# A nanobody against a YdhG-like domain-containing protein

The binder covers a mostly helical surface of its target, a YdhG-like domain-containing protein, along with nearby strand and loop residues. Every structure and outcome here is computed, and no binding has been measured.

Target: MSNDWRATRVDEVRSLIVRAEPDITEEVKWRKPSNPDGVPTFSLDGLVLTLETYKDKIKVTFAKGASLPDPAKVFNASLDAGTRRAIDLKESDVLDPEAFVALVQAAVAVNRE

Starting nanobody: QVQLQESGGGLVQAGSSLRLACAATGSDSSLLLEGWYRQAPGKQRGMVAIILSSGTIFYADSVKGRFTISRDNAKNTVYLQMNSLKPEDTATYYCHAIQLRRFGTKITGAQYWGQGTQVTVSS

Folding the sequences together gives this model.
Amino acid sequence: MSNDWRATRVDEVRSLIVRAEPDITEEVKWRKPSNPDGVPTFSLDGLVLTLETYKDKIKVTFAKGASLPDPAKVFNASLDAGTRRAIDLKESDVLDPEAFVALVQAAVAVNRE
Amino acid sequence: QVQLQESGGGLVQAGSSLRLACAATGSDSSLLLEGWYRQAPGKQRGMVAIILSSGTIFYADSVKGRFTISRDNAKNTVYLQMNSLKPEDTATYYCHAIQLRRFGTKITGAQYWGQGTQVTVSS
Repeated sequence: MSNDWRATRVDEVRSLIVRAEPDITEEVKWRKPSNPDGVPTFSLDGLVLTLETYKDKIKVTFAKGASLPDPAKVFNASLDAGTRRAIDLKESDVLDPEAFVALVQAAVAVNRE
Repeated sequence: QVQLQESGGGLVQAGSSLRLACAATGSDSSLLLEGWYRQAPGKQRGMVAIILSSGTIFYADSVKGRFTISRDNAKNTVYLQMNSLKPEDTATYYCHAIQLRRFGTKITGAQYWGQGTQVTVSS
């Protein structure tokens, strides 16, 4: 069994995504020998977000993050990007579950505009 | 189909304890997330506590230190121990579960709700 905090954090994020939008679809894309686990990609009426695992962090990237209200300032990466925004989660970072759920719901609402 | 059955609600005085139980039937052990939500009249349903298949637990701030979620895998049952109950804890408590479903290369979540159990805390 692995004590890899990144796998645990990905499961936490996955659970919150499904809690926010139960009809959302996860597909793991870009499997290759150098990354056999691929990249979880979440869609509902278009791309919503991706989960990427790095050596020292998990990166959650919202495809249309620049269009979302973020009053809790959950986004902390890609803040200068034209359309996307991201959340870098290091081992000690705490993700606010209700604020994150609200971001996912807002992202799906933007897809449906 | 997964079915969720809550039990353990009731009318109690402030400061009392209750233990809610949620038994899951109709599926094997592939549930990703299980938890408890509550809804008071005129309010939205809100998260109380959730437990992941990994054992990771989240609590709402309003219940931290008073409520404890746990799972008995042998009984396929999730519990909510509610101590030091307050009148503001009065609500219908719902059991919730998410199951992963695979369709080819795609994975989606199926979500299930119980019918609810009433908890009423009098002052």

Numbering runs sequentially along each chain, with no antibody scheme. Each change is made in the binder, and each trial is compared with the parent, the best design so far.

## Trial 1: F58H

Q: Binder F58, in CDR2, rests against target E12 and P97. Does F58H exceed, retain or fall short of the parent's predicted binding?

A: It retains it. Histidine leaves target E12 but keeps P97, and binder S54 gains a hydrogen bond to E12, which may compensate. The parent stays.

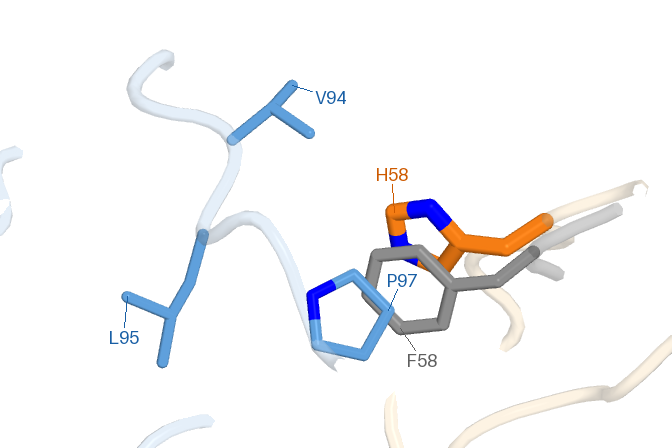
F58H near target V94, L95 and P97, with the old binder laid onto the new pose (old side chain gray, new orange, target blue). Dashes in these pictures mark polar contacts in a single prediction; the text counts only contacts that most of the models share.

## Trial 2: G109R

Q: Binder G109, in CDR3, only grazes target V18, P22 and I24. Can G109R be regarded as beneficial in the model?

A: No, it is strongly detrimental and is dropped. No reliable complex is predicted. A long, charged side chain probably fits poorly against this nonpolar patch.

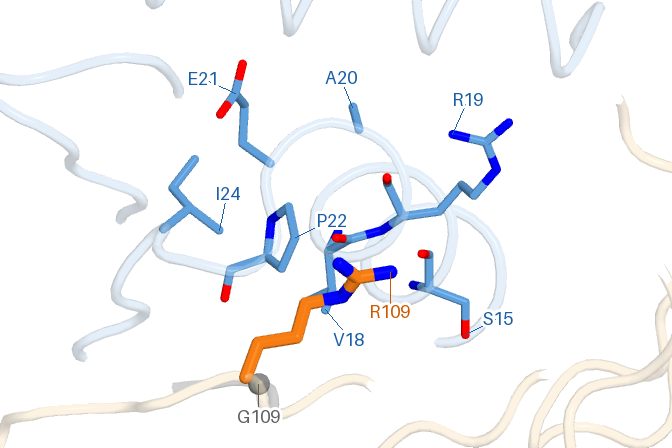
G109R laid onto the earlier pose, near target V18, P22 and I24.

## Trial 3: F58L, I98T, G109Y

Q: Binder F58 touches target E12 and P97. In CDR3, I98 meets target V18 and R19, and G109 skims V18, P22 and I24. Is predicted binding gained or reduced with F58L, I98T and G109Y?

A: Reduced, so the parent stays. The binder's placement becomes uncertain. Tyrosine may crowd the glycine's site, but no change can be singled out.

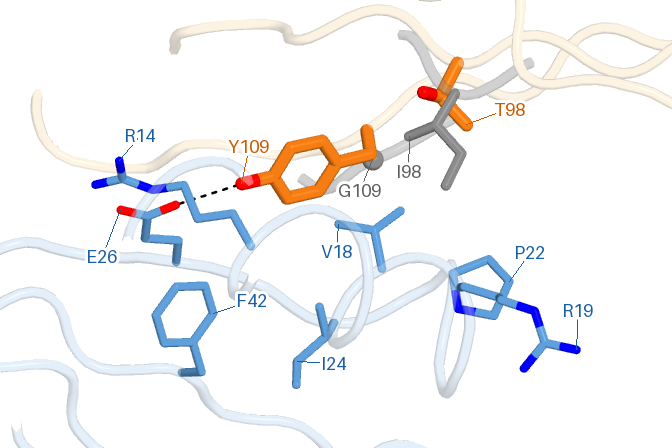
G109Y and I98T near target V18, R19, P22 and I24.

## Trial 4: L33H

Q: Binder L33, in CDR1, lies against target S15. Does L33H raise, lower or preserve predicted binding?

A: It preserves it. Histidine still meets target S15, though the binder shifts, so this spot seems to tolerate a polar ring. The parent stays.

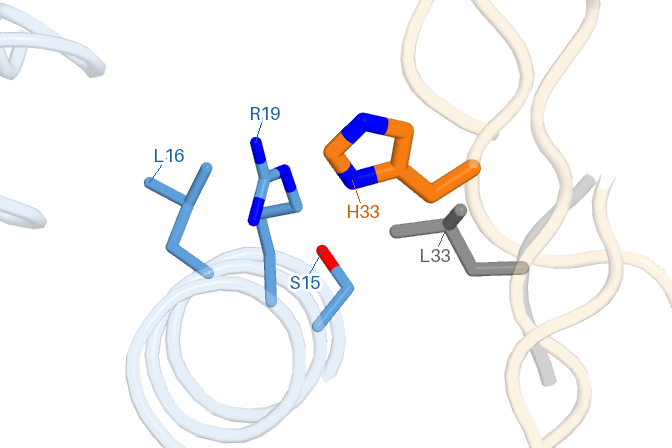
L33H near target S15, L16 and R19.

## Trial 5: T56R, G109M, Q111V

Q: Binder T56, in CDR2, hydrogen-bonds to target E12. Binder G109 borders target V18, P22 and I24, and Q111, also in CDR3, touches P22. What is the predicted verdict on T56R, G109M and Q111V?

A: Very unfavourable, and the set is dropped. The model cannot place the binder reliably. Bulk at 109 is again a suspect, though either other change could contribute.

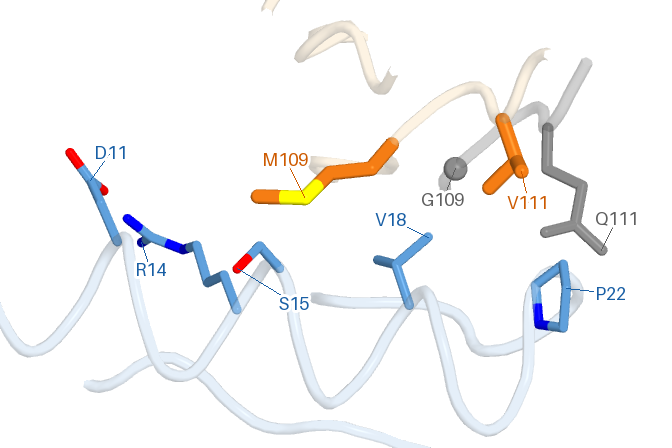
G109M and Q111V near target R14, V18 and P22.

## Trial 6: L52F

Q: Binder L52, in CDR2, sits against target E12 and S15. Suppose L52F is introduced: what happens to predicted binding?

A: It improves greatly, and this becomes the parent. Phenylalanine keeps target E12 and trades S15 for L16, while binder F58 gains target V94. The larger ring probably buries more nonpolar surface on the helix.

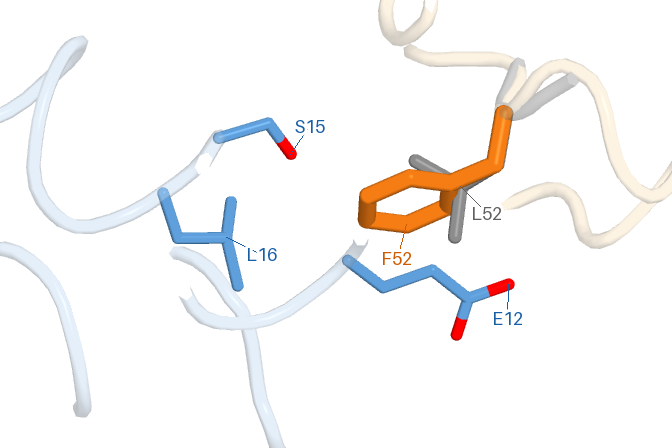
L52F near target E12, S15 and L16, with the old binder laid onto the new pose.

## Trial 7: F58W, T105W, I107W

Q: Binder F58 now touches target V94 and P97. In CDR3, T105 brushes target V28 and R31, and I107 meets R14 and E26. With F58W, T105W and I107W, does predicted binding exceed, match or fall short of the parent's?

A: It matches it. Binder W58 covers target P97 and E98, W105 settles against V28 and R31, and W107 adds D11. The rings fit, but the extra contact brings no net benefit. The parent stays.

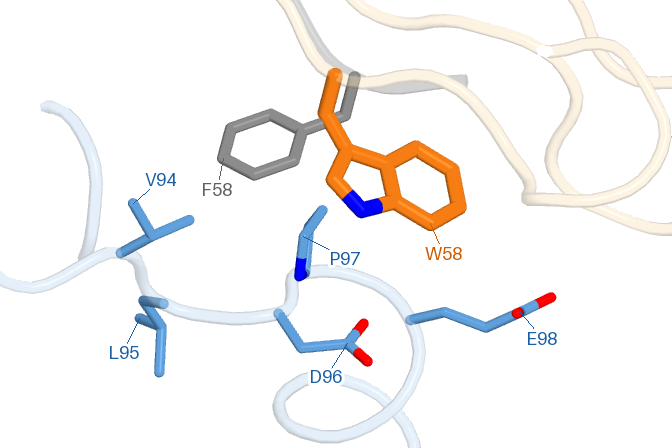
F58W near target V94, P97 and E98.

## Trial 8: I98V

Q: Binder I98 contacts target S15, V18 and R19. Is I98V predicted to be beneficial?

A: Yes, and it is carried forward. Valine keeps target S15 and V18 but releases R19, while binder L100 gains target D11. Removing one carbon may let CDR3 sit more comfortably on the helix.

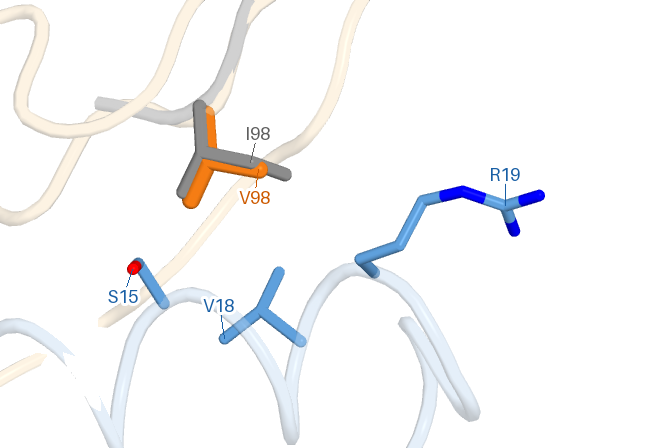
I98V near target S15, V18 and R19.

## Trial 9: I107T

Q: Binder I107 leans on target R14. Is predicted binding gained or reduced with I107T?

A: Neither; it is about the same. Threonine, also branched but smaller and polar, keeps that contact, so a nonpolar side chain seems unnecessary here. The parent stays.

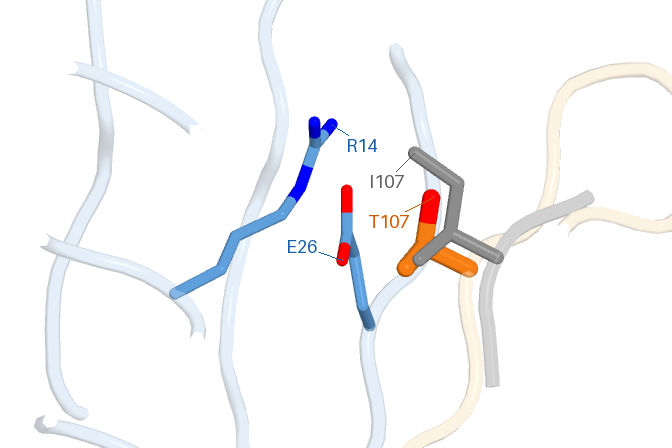
I107T near target R14 and E26.

## Trial 10: L32V, T105D, I107T

Q: Binder L32, in CDR1, grazes target D11 and S15, T105 skims target R31, and I107 touches R14. Do L32V, T105D and I107T raise, lower or preserve predicted binding?

A: They raise it, and all three enter the parent. Binder V32 nestles against target D11 and S15, D105 forms a salt bridge with R31, and T107 keeps R14. Since I107T alone is neutral, the closer fit, the charge pair or both probably account for the gain.

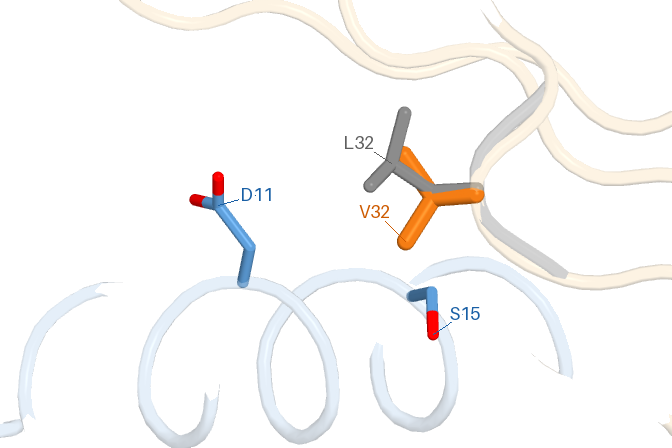
L32V near target D11 and S15.

## Trial 11: I50Y

Q: Binder I50, in CDR2, rests on target P97. What verdict does the model give I50Y?

A: Unfavourable, so it is dropped. Tyrosine adds target L16, but binder V32 and L33 lose target S15, and F58 loses V94. The bulky ring may push its neighbours out of place.

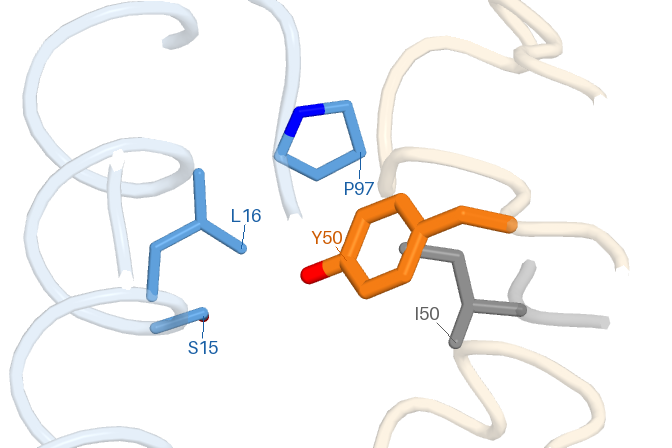
I50Y near target S15, L16 and P97.

## Trial 12: F52K

Q: Binder F52 covers target E12 and L16. Suppose F52K is introduced: what happens to predicted binding?

A: It weakens sharply, leaving no dependable complex, and the parent stays. Lysine could in principle pair with target E12, but probably cannot replace the ring against L16.

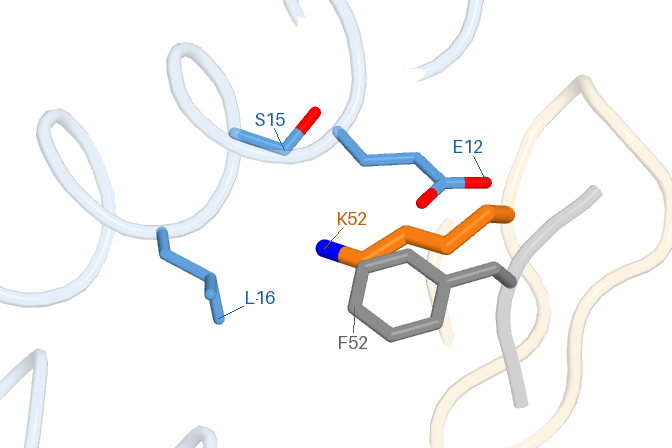
F52K near target E12, S15 and L16.

## Trial 13: F58R, L100Y, T107R

Q: Binder F58 touches target V94 and P97. In CDR3, L100 meets target D11 and R14, and T107 meets R14. With F58R, L100Y and T107R, does predicted binding exceed, match or fall short of the parent's?

A: It falls far short, and the set is dropped. Binder R58 keeps the old contacts and Y100 hydrogen-bonds to target E26. However, binder R107 sits near the positive target R14, and binder R102 loses its salt bridge to target D11. Poorer charge matching is plausible, though no change is isolated.

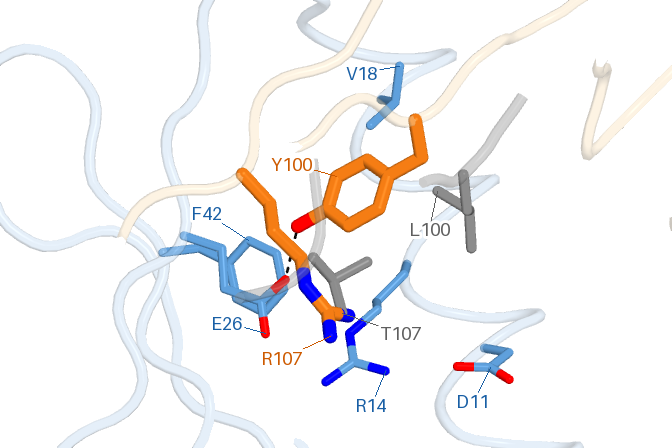
L100Y and T107R near target D11, R14, V18 and E26.

## Trial 14: F52H

Q: Binder F52 lies across target E12 and L16. Is F52H beneficial in the prediction?

A: No, it is very detrimental. Histidine holds target E12 but loses L16, suggesting that a smaller, polar ring cannot stand in for phenylalanine. The parent stays.

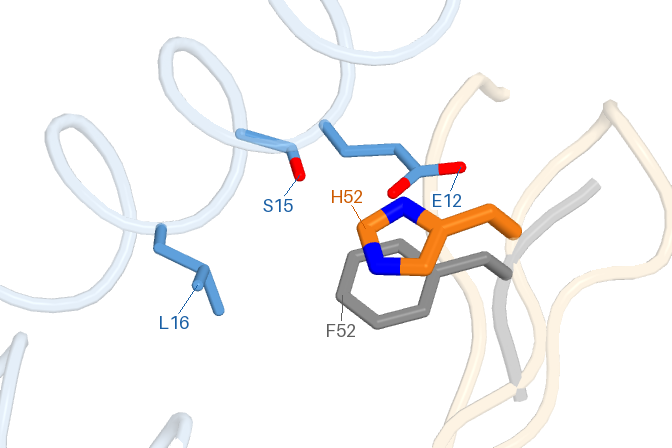
F52H near target E12, S15 and L16.

## Trial 15: F52R

Q: Binder F52 again starts against target E12 and L16. Is predicted binding gained or reduced with F52R?

A: Greatly reduced, with no trustworthy placement, so it is dropped. As with lysine, nonpolar contact seems to matter more here than a charge opposite to target E12.

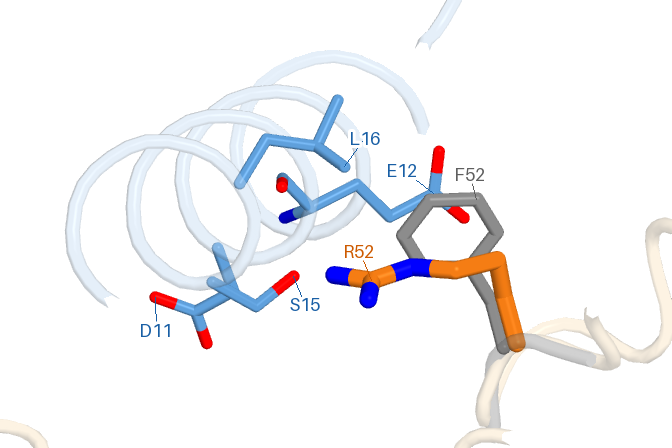
F52R laid onto the earlier pose, near target E12, S15 and L16.

## Trial 16: L33P

Q: Binder L33 touches target S15. Does L33P raise, lower or preserve predicted binding?

A: It lowers it. Proline makes no lasting contact, and binder V32, L100 and T107 lose their contacts with target S15, D11 and R14, respectively. Its constrained backbone may distort CDR1. The parent stays.

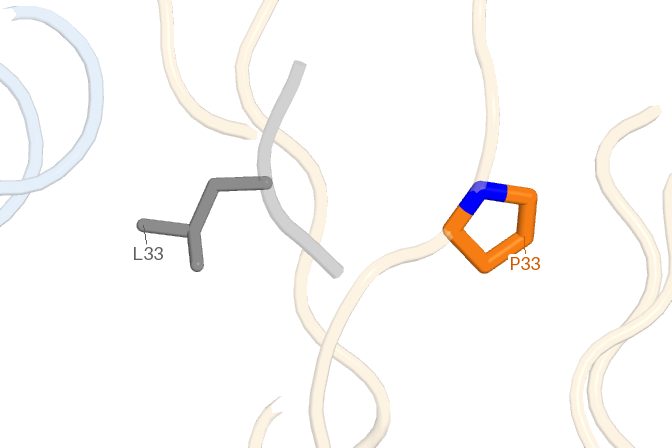
L33P with the old binder laid onto the new pose and no target residue close enough to draw.

## Trial 17: L33F, D105P, G109A

Q: Binder L33 meets target S15, D105 pairs with target R31, and G109 grazes V18. What is the predicted verdict on L33F, D105P and G109A?

A: Very unfavourable, and the set is dropped. Binder F33 adds target R19 and A109 presses against V18, but P105 cannot keep the salt bridge. That loss, a stiffer loop or crowding could each contribute.

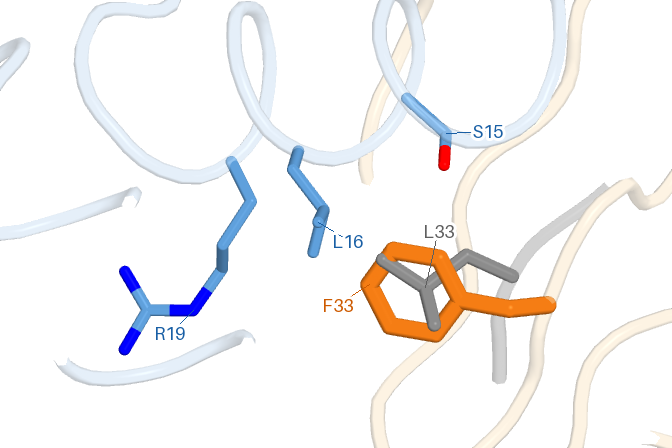
L33F near target S15, L16 and R19.

## Trial 18: F58H, V98L, Q111E

Q: Binder F58 touches target V94 and P97, V98 meets S15 and V18, and Q111 meets R19 and P22. Suppose F58H, V98L and Q111E are introduced: what happens to predicted binding?

A: It weakens greatly, so the parent stays. Binder E111 forms a salt bridge with target R19, which L98 also reaches, but H58 loses V94. Binder V32, L100 and T107 lose helix contacts too. Extra bulk at 98 may unseat the loops, though it is not tested alone.

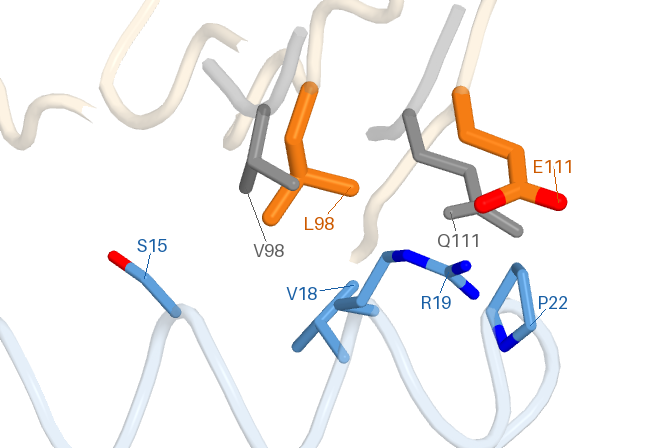
V98L and Q111E near target S15, V18, R19 and P22.

## What this target wants

The best design comes from trial 10 and carries L32V, L52F, I98V, T105D and I107T. Its interface is modelled with confidence, and its predicted binding is far better than the starting nanobody's.

Final nanobody: QVQLQESGGGLVQAGSSLRLACAATGSDSSLVLEGWYRQAPGKQRGMVAIIFSSGTIFYADSVKGRFTISRDNAKNTVYLQMNSLKPEDTATYYCHAVQLRRFGDKTTGAQYWGQGTQVTVSS

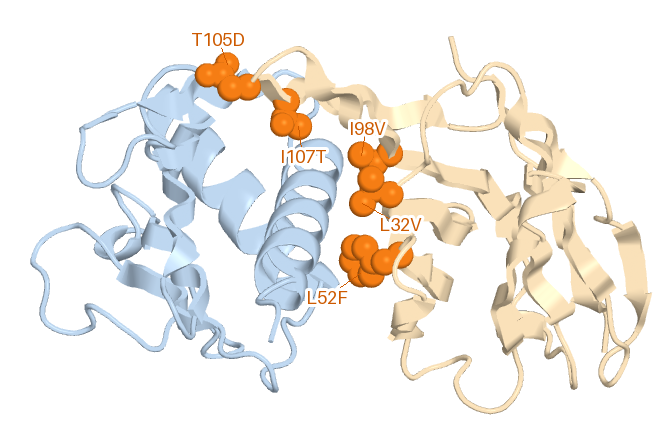
The final complex, target pale blue and binder pale orange, with side chains that differ from the start as orange spheres.

The predictions most clearly favor phenylalanine at binder 52, against target E12 and L16, and valine at binder 98, against target S15 and V18. Valine at binder 32 and aspartate at 105, facing target R31, are favored as a set with threonine at 107. Binder I50 and F58 cover target P97, Y37 hydrogen-bonds to target R19, and R102 pairs with target D11. Binder 58 and 107 tolerate some variety.

The predictions argue against polar or positive side chains at binder 52, tyrosine at 50 and proline at 33. Glycine is the safest choice at 109: every design replacing it fares worse, although only arginine is tried alone.